Biochemist: The target is a bacterial HIT domain-containing protein: MRYPCTFCQIVSGETKAEIVYEDDEVLVFRNRLDWVPVMLLVIPKQHVTQEELWRDMGRVGEIAVRMGQEHCPKGFRLVSNFGLEALQSQEHGHVHVLGGAFLGEYA

The starting antibody Fv, numbered sequentially along each chain, is: VH: QVQLVQSGAEVKKPGSSVKVSCKASGGNFDRSSTHWVRQAPGQGLEWIGRIYPDSGYTNYNQKFKGRATITADKSTSTAYMELSSLRSEDTAVYYCARLKTGLGYVFVYWGQGTLVTVSS VL: QIQLTQSPSSLSASVGDRVTITCSASSSVNNIYWYQQKPGKAPKAWIYYTSKLLSGVPSRFSGSGSGTDYTLTISSLQPEDFATYYCQQGLLSTYTFGGGTKVEIK

Modelled complex:
Amino acid sequence: MRYPCTFCQIVSGETKAEIVYEDDEVLVFRNRLDWVPVMLLVIPKQHVTQEELWRDMGRVGEIAVRMGQEHCPKGFRLVSNFGLEALQSQEHGHVHVLGGAFLGEYA
Amino acid sequence: QVQLVQSGAEVKKPGSSVKVSCKASGGNFDRSSTHWVRQAPGQGLEWIGRIYPDSGYTNYNQKFKGRATITADKSTSTAYMELSSLRSEDTAVYYCARLKTGLGYVFVYWGQGTLVTVSS
Amino acid sequence: QIQLTQSPSSLSASVGDRVTITCSASSSVNNIYWYQQKPGKAPKAWIYYTSKLLSGVPSRFSGSGSGTDYTLTISSLQPEDFATYYCQQGLLSTYTFGGGTKVEIK
């Protein structure tokens, strides 16, 4: 038995999210967390793992940078979490866009 | 609501190039990928590649990499596919196509097709 | 890149027959999409997300499968179902079609 993918549910519209950008292959929505002013999630619409996504970033990579440039003109950080110790909570590949404030010396 | 209108049929000699156009109306041309698919007479469908017009980002079927060039003109909502070093086996109907949001990766919208004939 | 193999390449069947077309992927895919194409016409989207019918597609059509093995089934073949059927996948921005299955009515 597999648990439903929350990101797939957001792509289908079954789960509500604040959509920031959408095209044929990519969806961008606001993260519910708000420890920095800009927290976006950039995801492929297709269900792929983090490893599969990072093997071929394609359009997702392009849009992640564009979201950072548009929403965080003074700078942004792109982050993907892999594995338990990095607090990966979703199997569906994704990139966080973080910015709108000084982010500190490292991650 | 999306309509794709392609340029007319062409007859080309081996070794030359052809450039087929696909003018779109309806939908968001800039953020919609435009795909090119060909079909040789009596044969199946073959994906060539696609473009996102907003940035010019492209992907190609490896078979056509180096010979196919896909471009877009945002001001006219027109995509182009150019195939160089033509051979007789490039004789085919060339289609442009688009996906429909929410239906995954299925091509719902198709142009009428452009016959390209390569012969001496 | 993922290759799709359709079987059979052609078939001839009588009105009312149950027809099954298979599509095998060289590696696992998430979904298969199906098209119907009649001579002289562009392909028409027929089935999306493996099993969901496009608007206007008769209920005698169905799709199923997972992983590498997928099928399109026509439960009771009708004369208007004469066409060539293609499967397609779009995993990781690489789109491929199967070789097609031509269905002829006896």
């Amino acid at each position: 038995m597999r648990y439903p993918c929350t990101f797939c549910q957001i792509v289908s519209g079954e789960t509500k999210a604040e959509i920031v950008y959408e095209d044929d292959e990519v969806l961008v929505f606001r993260n519910r967390l708000d420890w920095v002013p800009v927290m976006l999630l950039v995801i492929p619409k297709q269900h792929v793992t983090q490893e599969e996504l990072w093997r071929d970033m394609g359009r997702v990579g392009e849009i992640a940078v564009r979201m950072g440039q548009e929403h965080c003109p003074k700078g942004f950080r792109l982050v993907s979490n892999f594995g338990l110790e990095a607090l990966q909570s979703q199997e569906h590949g994704h990139v966080h866009v973080l910015g709108g404030a000084f982010l500190g010396e490292y991650a | 609501q999306v309509q794709l209108v392609q340029s007319g049929a062409e007859v080309k000699k081996p070794g030359s190039s052809v450039k087929v156009s696909c003018k779109a109306s309806g939908g968001n041309f800039d953020r919609s990928s435009t795909h090119w698919v060909r079909q040789a007479p009596g044969q199946g469908l073959e994906w060539i590649g696609r473009i996102y017009p907003d940035s010019g980002y492209t992907n190609y079927n490896q078979k056509f990499k180096g010979r196919a060039t896909i471009t877009a003109d945002k001001s006219t909502s027109t995509a182009y596919m150019e195939l160089s070093s033509l051979r007789s086996e490039d004789t085919a109907v060339y289609y442009c196509a688009r996906l429909k949001t929410g239906l995954g990766y299925v091509f719902v919208y198709w142009g009428q097709g452009t016959l390209v004939t390569v012969s001496s | 890149q993922i290759q799709l193999t359709q079987s059979p390449s052609s078939l001839s069947a009588s009105v009312g027959d149950r027809v099954t077309i298979t599509c095998s992927a060289s590696s696992s895919v998430n979904n298969i999409y199906w098209y119907q194409q009649k001579p002289g016409k562009a392909p028409k989207a027929w089935i999306y997300y493996t099993s969901k019918l496009l608007s206007g597609v008769p209920s005698r059509f169905s799709g199923s499968g997972s992983g590498t093995d997928y099928t399109l089934t026509i439960s009771s073949l009708q004369p208007e179902d004469f066409a060539t059927y293609y499967c397609q996948q779009g995993l990781l921005s690489t789109y491929t079609f199967g070789g097609g299955t031509k269905v002829e009515i006896k």

Structural biologist: All the structures and binding effects here are computed, not measured.

Biochemist: The first trial is heavy-chain S55→Y/Y105→F. S55 hydrogen-bonds to target R59 and E62, while Y105 rests against target E25 and Q46 and bonds to the Q46 backbone. What happens?

Structural biologist: The pair is predicted to be very harmful, so the start remains the running best. No reliable pose emerges, leaving no contacts to explain why.

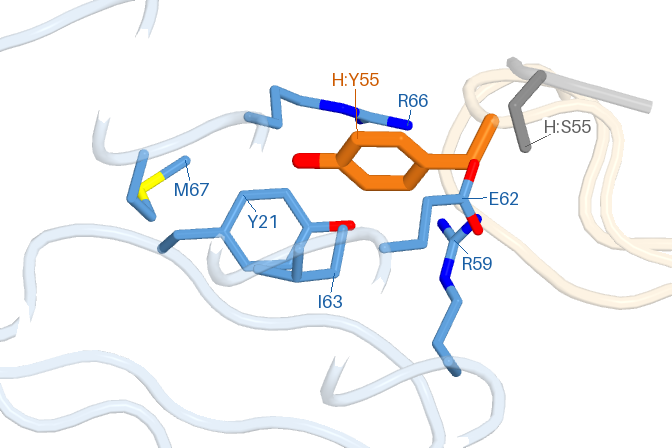
Heavy-chain S55→Y overlaid on the earlier pose, with the old side chain gray, the new one orange, and target R59, E62 and R66 blue. The close-ups each come from a single predicted structure, whose polar contacts are dashed; only those that persist from model to model count as bonds in the text.

Biochemist: What about heavy-chain T101→A/Y105→H, replacing that same tyrosine and a threonine that grazes target E22?

Structural biologist: It is computed to be about neutral and isn't kept. A101 has no stable contact, while H105 still meets target E25 and Q46 and hydrogen-bonds to Q46. Gains and losses elsewhere may cancel.

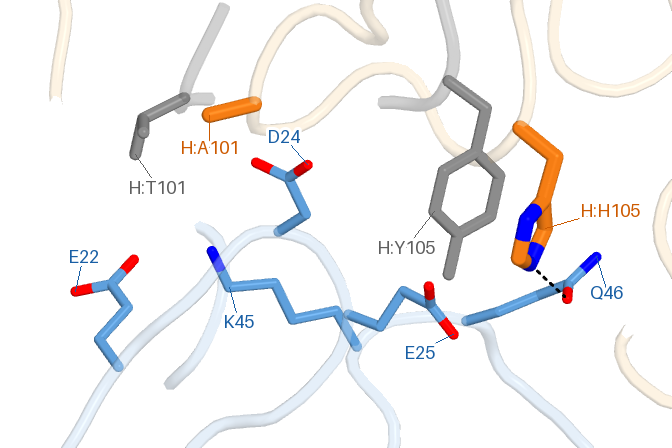
Heavy-chain T101→A/Y105→H with target E22, E25 and Q46.

Biochemist: And heavy-chain Y105→F alone, removing the hydroxyl from the ring beside target E25 and Q46?

Structural biologist: That is predicted to be helpful and becomes the running best. F105 loses the hydrogen bond but adds packing against target K45, and the light-chain G90 backbone now bonds to target Q46. A plain aromatic ring seems to suffice, which points to heavy-chain S55→Y as the first trial's problem.

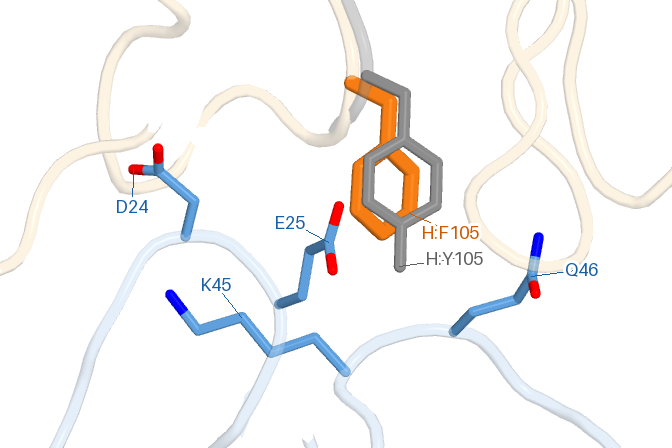
Heavy-chain Y105→F with target E25, K45 and Q46.

Biochemist: Next is heavy-chain Y52→E/light-chain S93→Y. Both original residues hydrogen-bond to target E25, and Y52 also lies against target D23, D24 and R59.

Structural biologist: This is computed to be strongly unfavorable and is dropped, with no dependable pose. The target's acidic loop would plausibly repel a glutamate, though either edit could be responsible.

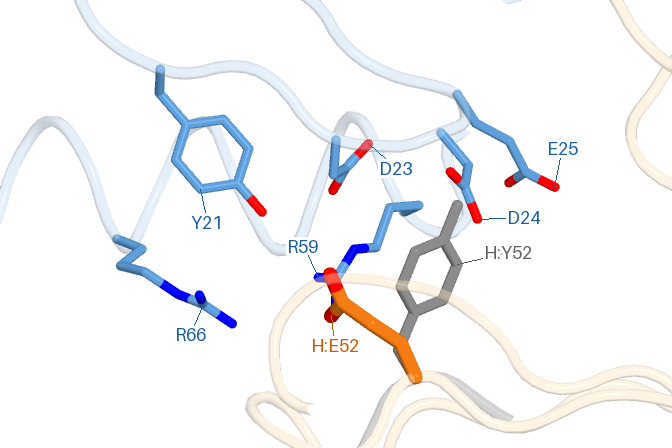
Heavy-chain Y52→E overlaid on the earlier pose, with target D23, D24, E25 and R59.

Biochemist: How does heavy-chain S33→T/D54→G fare? S33 bonds to target D24 through both backbone and side chain, and D54 forms salt bridges with target R59 and R66.

Structural biologist: It is predicted to be very harmful and is discarded. The complex can't be placed confidently. Glycine cannot form those bridges, and threonine may crowd target D24, but the effects aren't separated.

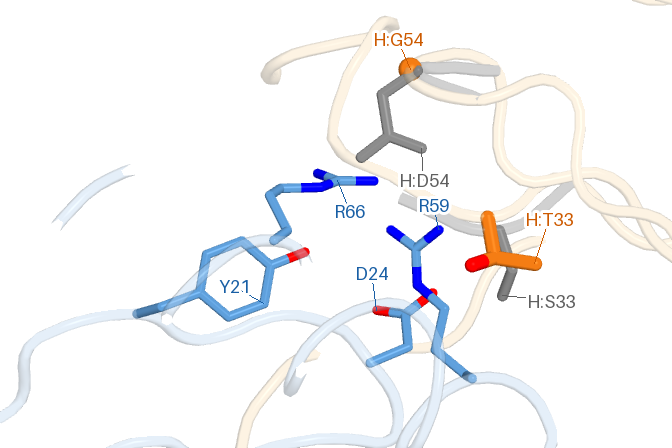
Heavy-chain S33→T/D54→G overlaid on the earlier pose, with target D24, R59 and R66.

Biochemist: What if only that partner of target D24 changes, with heavy-chain S33→N?

Structural biologist: The edit is computed to be strongly unfavorable, again without a trustworthy pose, so serine stays. I infer that its bonds to target D24 need a small side chain.

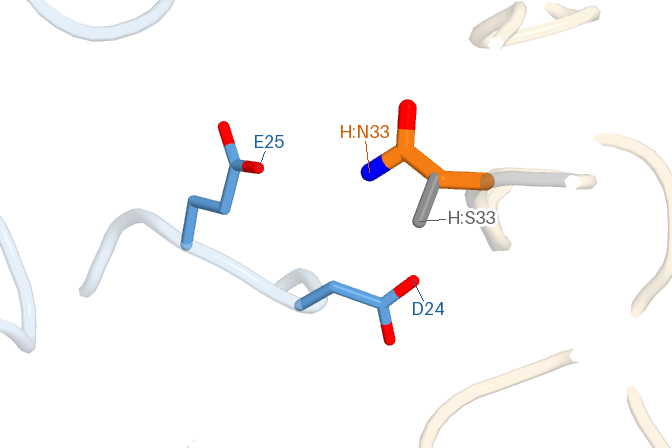
Heavy-chain S33→N overlaid on the earlier pose, with target D24 and E25.

Biochemist: Then comes light-chain G90→A/L91→K. The G90 backbone bonds to target Q46, and L91 leans on the same residue.

Structural biologist: Together they are computed to be favorable, giving a new running best. Both contacts persist, and K91 adds a salt bridge to target E52. Light-chain N30 gains a bond to target Q46 as light-chain L92 loses one. The bridge may help, or alanine may steady the loop.

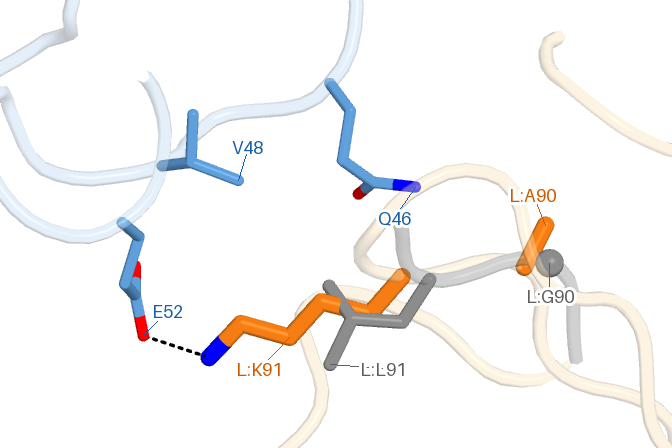
Light-chain G90→A/L91→K with target Q46, V48 and E52.

Biochemist: What of heavy-chain T101→I/light-chain K91→G? T101 only brushes target E22, while K91 touches target Q46 and bridges to E52.

Structural biologist: This pair is predicted to be very helpful, and both edits carry forward. I101 packs against target E22 and D23. G91 hardly reaches target Q46, but light-chain L92 gains contacts with target P44, V48 and D56. The bridge looks dispensable, and the gain may come from isoleucine's larger surface, from glycine letting its neighbor settle, or both.

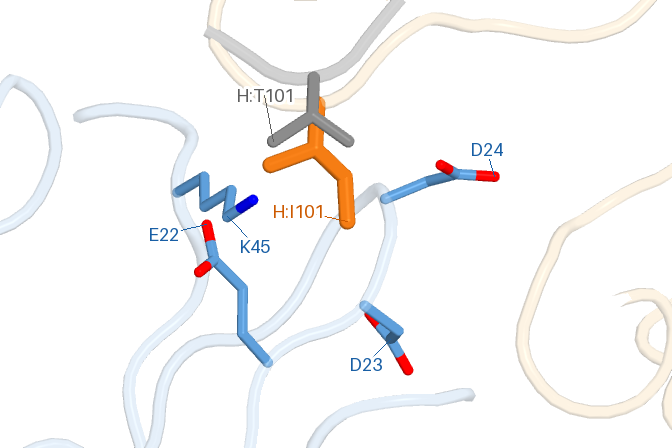
Heavy-chain T101→I with target E22 and D23.

Biochemist: And heavy-chain R31→H/S55→K? R31 sits against target Y21, and S55 bonds to target R59 and E62.

Structural biologist: That is computed to be unfavorable and isn't adopted. H31 keeps the packing and adds a hydrogen bond to target Y21. K55 loses serine's bonds and brings its positive charge near target R66, probably the costlier change.

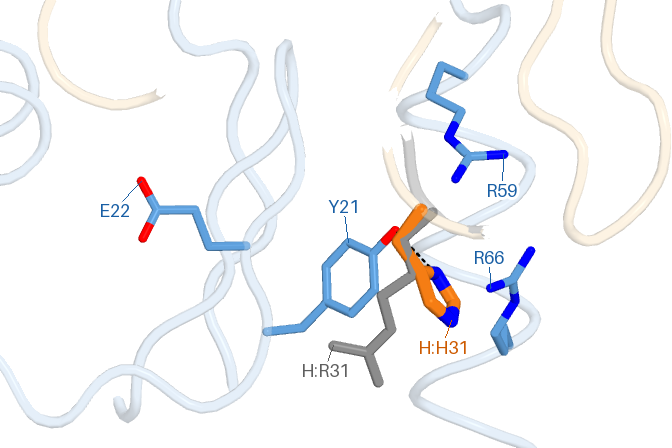
Heavy-chain R31→H with target Y21 and E22.

Biochemist: In heavy-chain L99→R/I101→N, the old leucine touches target D24, and the isoleucine covers target E22 and D23. What is the result?

Structural biologist: The edits are predicted to be harmful, so the running best stands. R99 forms a salt bridge with target D24 but approaches target K45, and heavy-chain S33 loses a bond to that aspartate. N101 only skims target E22 and K45. The new bridge apparently doesn't repay these costs.

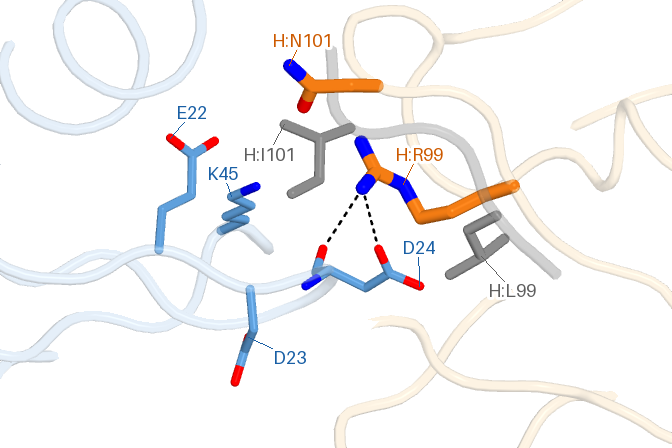
Heavy-chain L99→R/I101→N with target E22, D23, D24 and K45.

Biochemist: How about heavy-chain I101→K alone, at that contact with target E22 and D23?

Structural biologist: It is predicted to be harmless but no improvement, so isoleucine stays. Lysine trades the packing for a salt bridge to target E22, seemingly an even exchange.

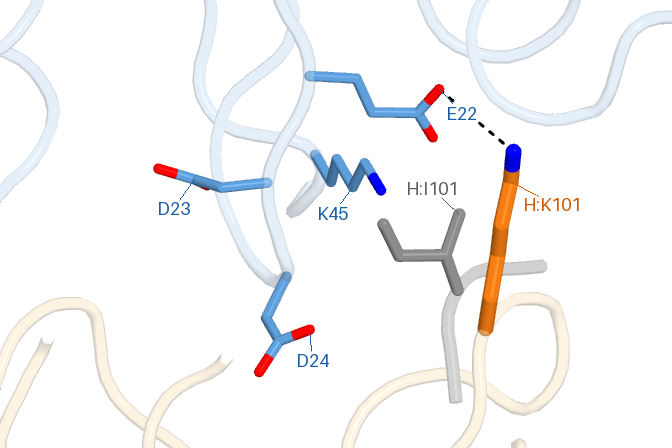
Heavy-chain I101→K with target E22 and D23.

Biochemist: Now take light-chain A90→Q/L92→Y. The A90 backbone bonds to target Q46, and L92 nestles among target P44, Q46, V48 and D56.

Structural biologist: The combination is computed to be unfavorable and is set aside. Q90 touches target Q46 without the backbone bond. Y92 bonds to the backbone of target D56 and M57 but leaves Q46. A looser hold on that glutamine may be the reason.

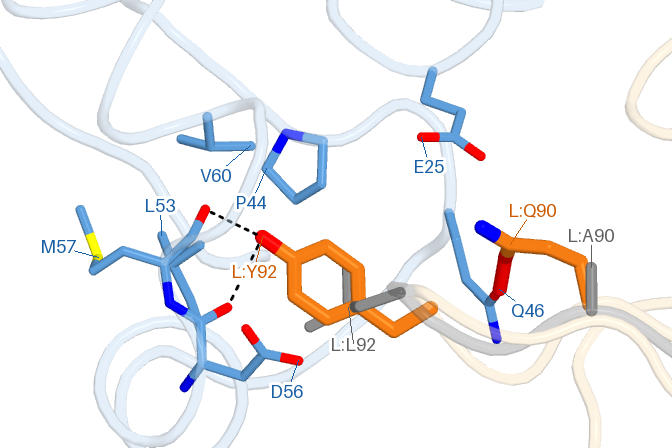
Light-chain A90→Q/L92→Y with target P44, Q46, D56 and M57.

Biochemist: What does heavy-chain D54→E/F105→L do? D54 pairs with target R59 and R66, close to the like-charged E62, and F105 contacts target E25, K45 and Q46.

Structural biologist: It is predicted to be harmful and isn't retained. E54 keeps both bridges, but L105 no longer reaches target E25, and light-chain N30 swaps its bonds to target Q46 and H47 for one to R2. Leucine may fill the site less well than a ring, though neither edit is isolated.

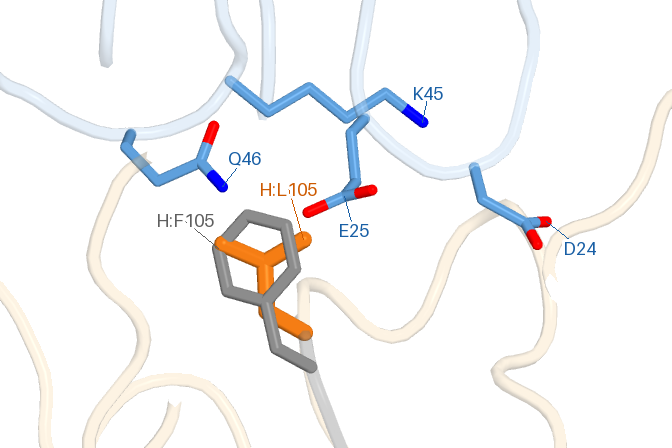
Heavy-chain F105→L with target E25, K45 and Q46.

Biochemist: And heavy-chain D54→E/light-chain Y95→F? D54 has those two salt bridges, and Y95 hydrogen-bonds to target E25.

Structural biologist: This trial is computed to be strongly unfavorable, leaving the running best unchanged. E54 now bridges only to target R66, and F95 makes no lasting contact. The steeper drop than in the previous trial suggests that the tyrosine hydroxyl matters, although the lost bridge may contribute.

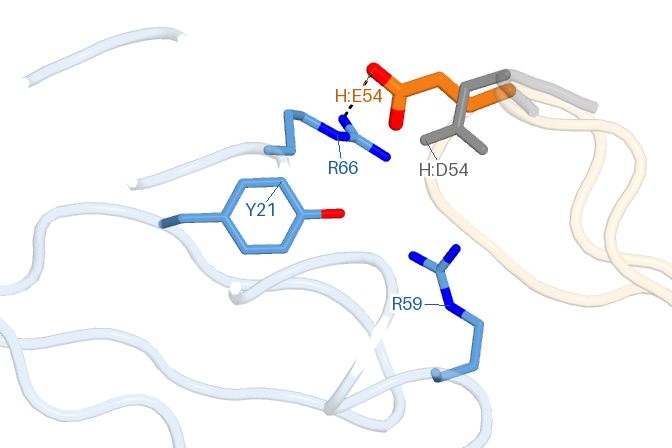
Heavy-chain D54→E with target R59 and R66.

Biochemist: What about heavy-chain Y57→Q/F105→W? Y57 lies across target G58, R59 and E62, and F105 against target E25, K45 and Q46.

Structural biologist: These are predicted to be very harmful together, and neither is kept. Q57 scarcely meets the tyrosine's partners. W105 bonds to the target D24 backbone but loses target E25, as does light-chain Y95. Lost packing and an oversized ring could both contribute.

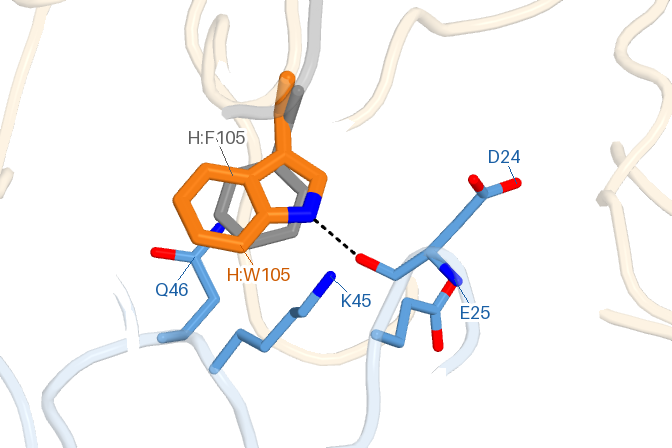
Heavy-chain F105→W with target D24, E25, K45 and Q46.

Biochemist: Which design comes out best overall?

Structural biologist: The one carrying heavy-chain T101→I/Y105→F and light-chain G90→A/L91→G. It is computed to be far more favorable than the start, with a confidently predicted interface: VH: QVQLVQSGAEVKKPGSSVKVSCKASGGNFDRSSTHWVRQAPGQGLEWIGRIYPDSGYTNYNQKFKGRATITADKSTSTAYMELSSLRSEDTAVYYCARLKIGLGFVFVYWGQGTLVTVSS VL: QIQLTQSPSSLSASVGDRVTITCSASSSVNNIYWYQQKPGKAPKAWIYYTSKLLSGVPSRFSGSGSGTDYTLTISSLQPEDFATYYCQQAGLSTYTFGGGTKVEIK

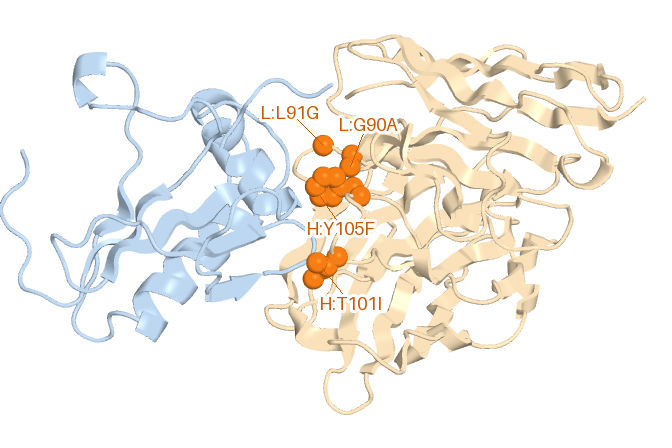
The final complex, with the target pale blue, the binder pale orange, and side chains that differ from the start as orange spheres.

Biochemist: So what does this target want from a binder?

Structural biologist: The predictions favor hydrogen-bond donors for its acidic loop: a small serine at heavy-chain 33 for target D24, and heavy-chain R50 and Y52 with light-chain Y95 for target E25. Around the target helix bearing R59, E62 and R66, they favor keeping heavy-chain D54, S55 and Y57, which supply an acid, a small hydroxyl and a ring.

Packing comes from heavy-chain L99, I101 and F105, with lysine about as good at 101. The light chain holds target Q46 through N30 and the A90 backbone, and does best with glycine at 91 beside leucine at 92.

The clearest thing to avoid is asparagine at heavy-chain 33. Less certainly, since the edits come in pairs, the predictions disfavor an acid at heavy-chain 52, bulk at 55, losing the ring at 57, arginine at 99, leucine or tryptophan at 105, and removing the hydroxyl of light-chain Y95.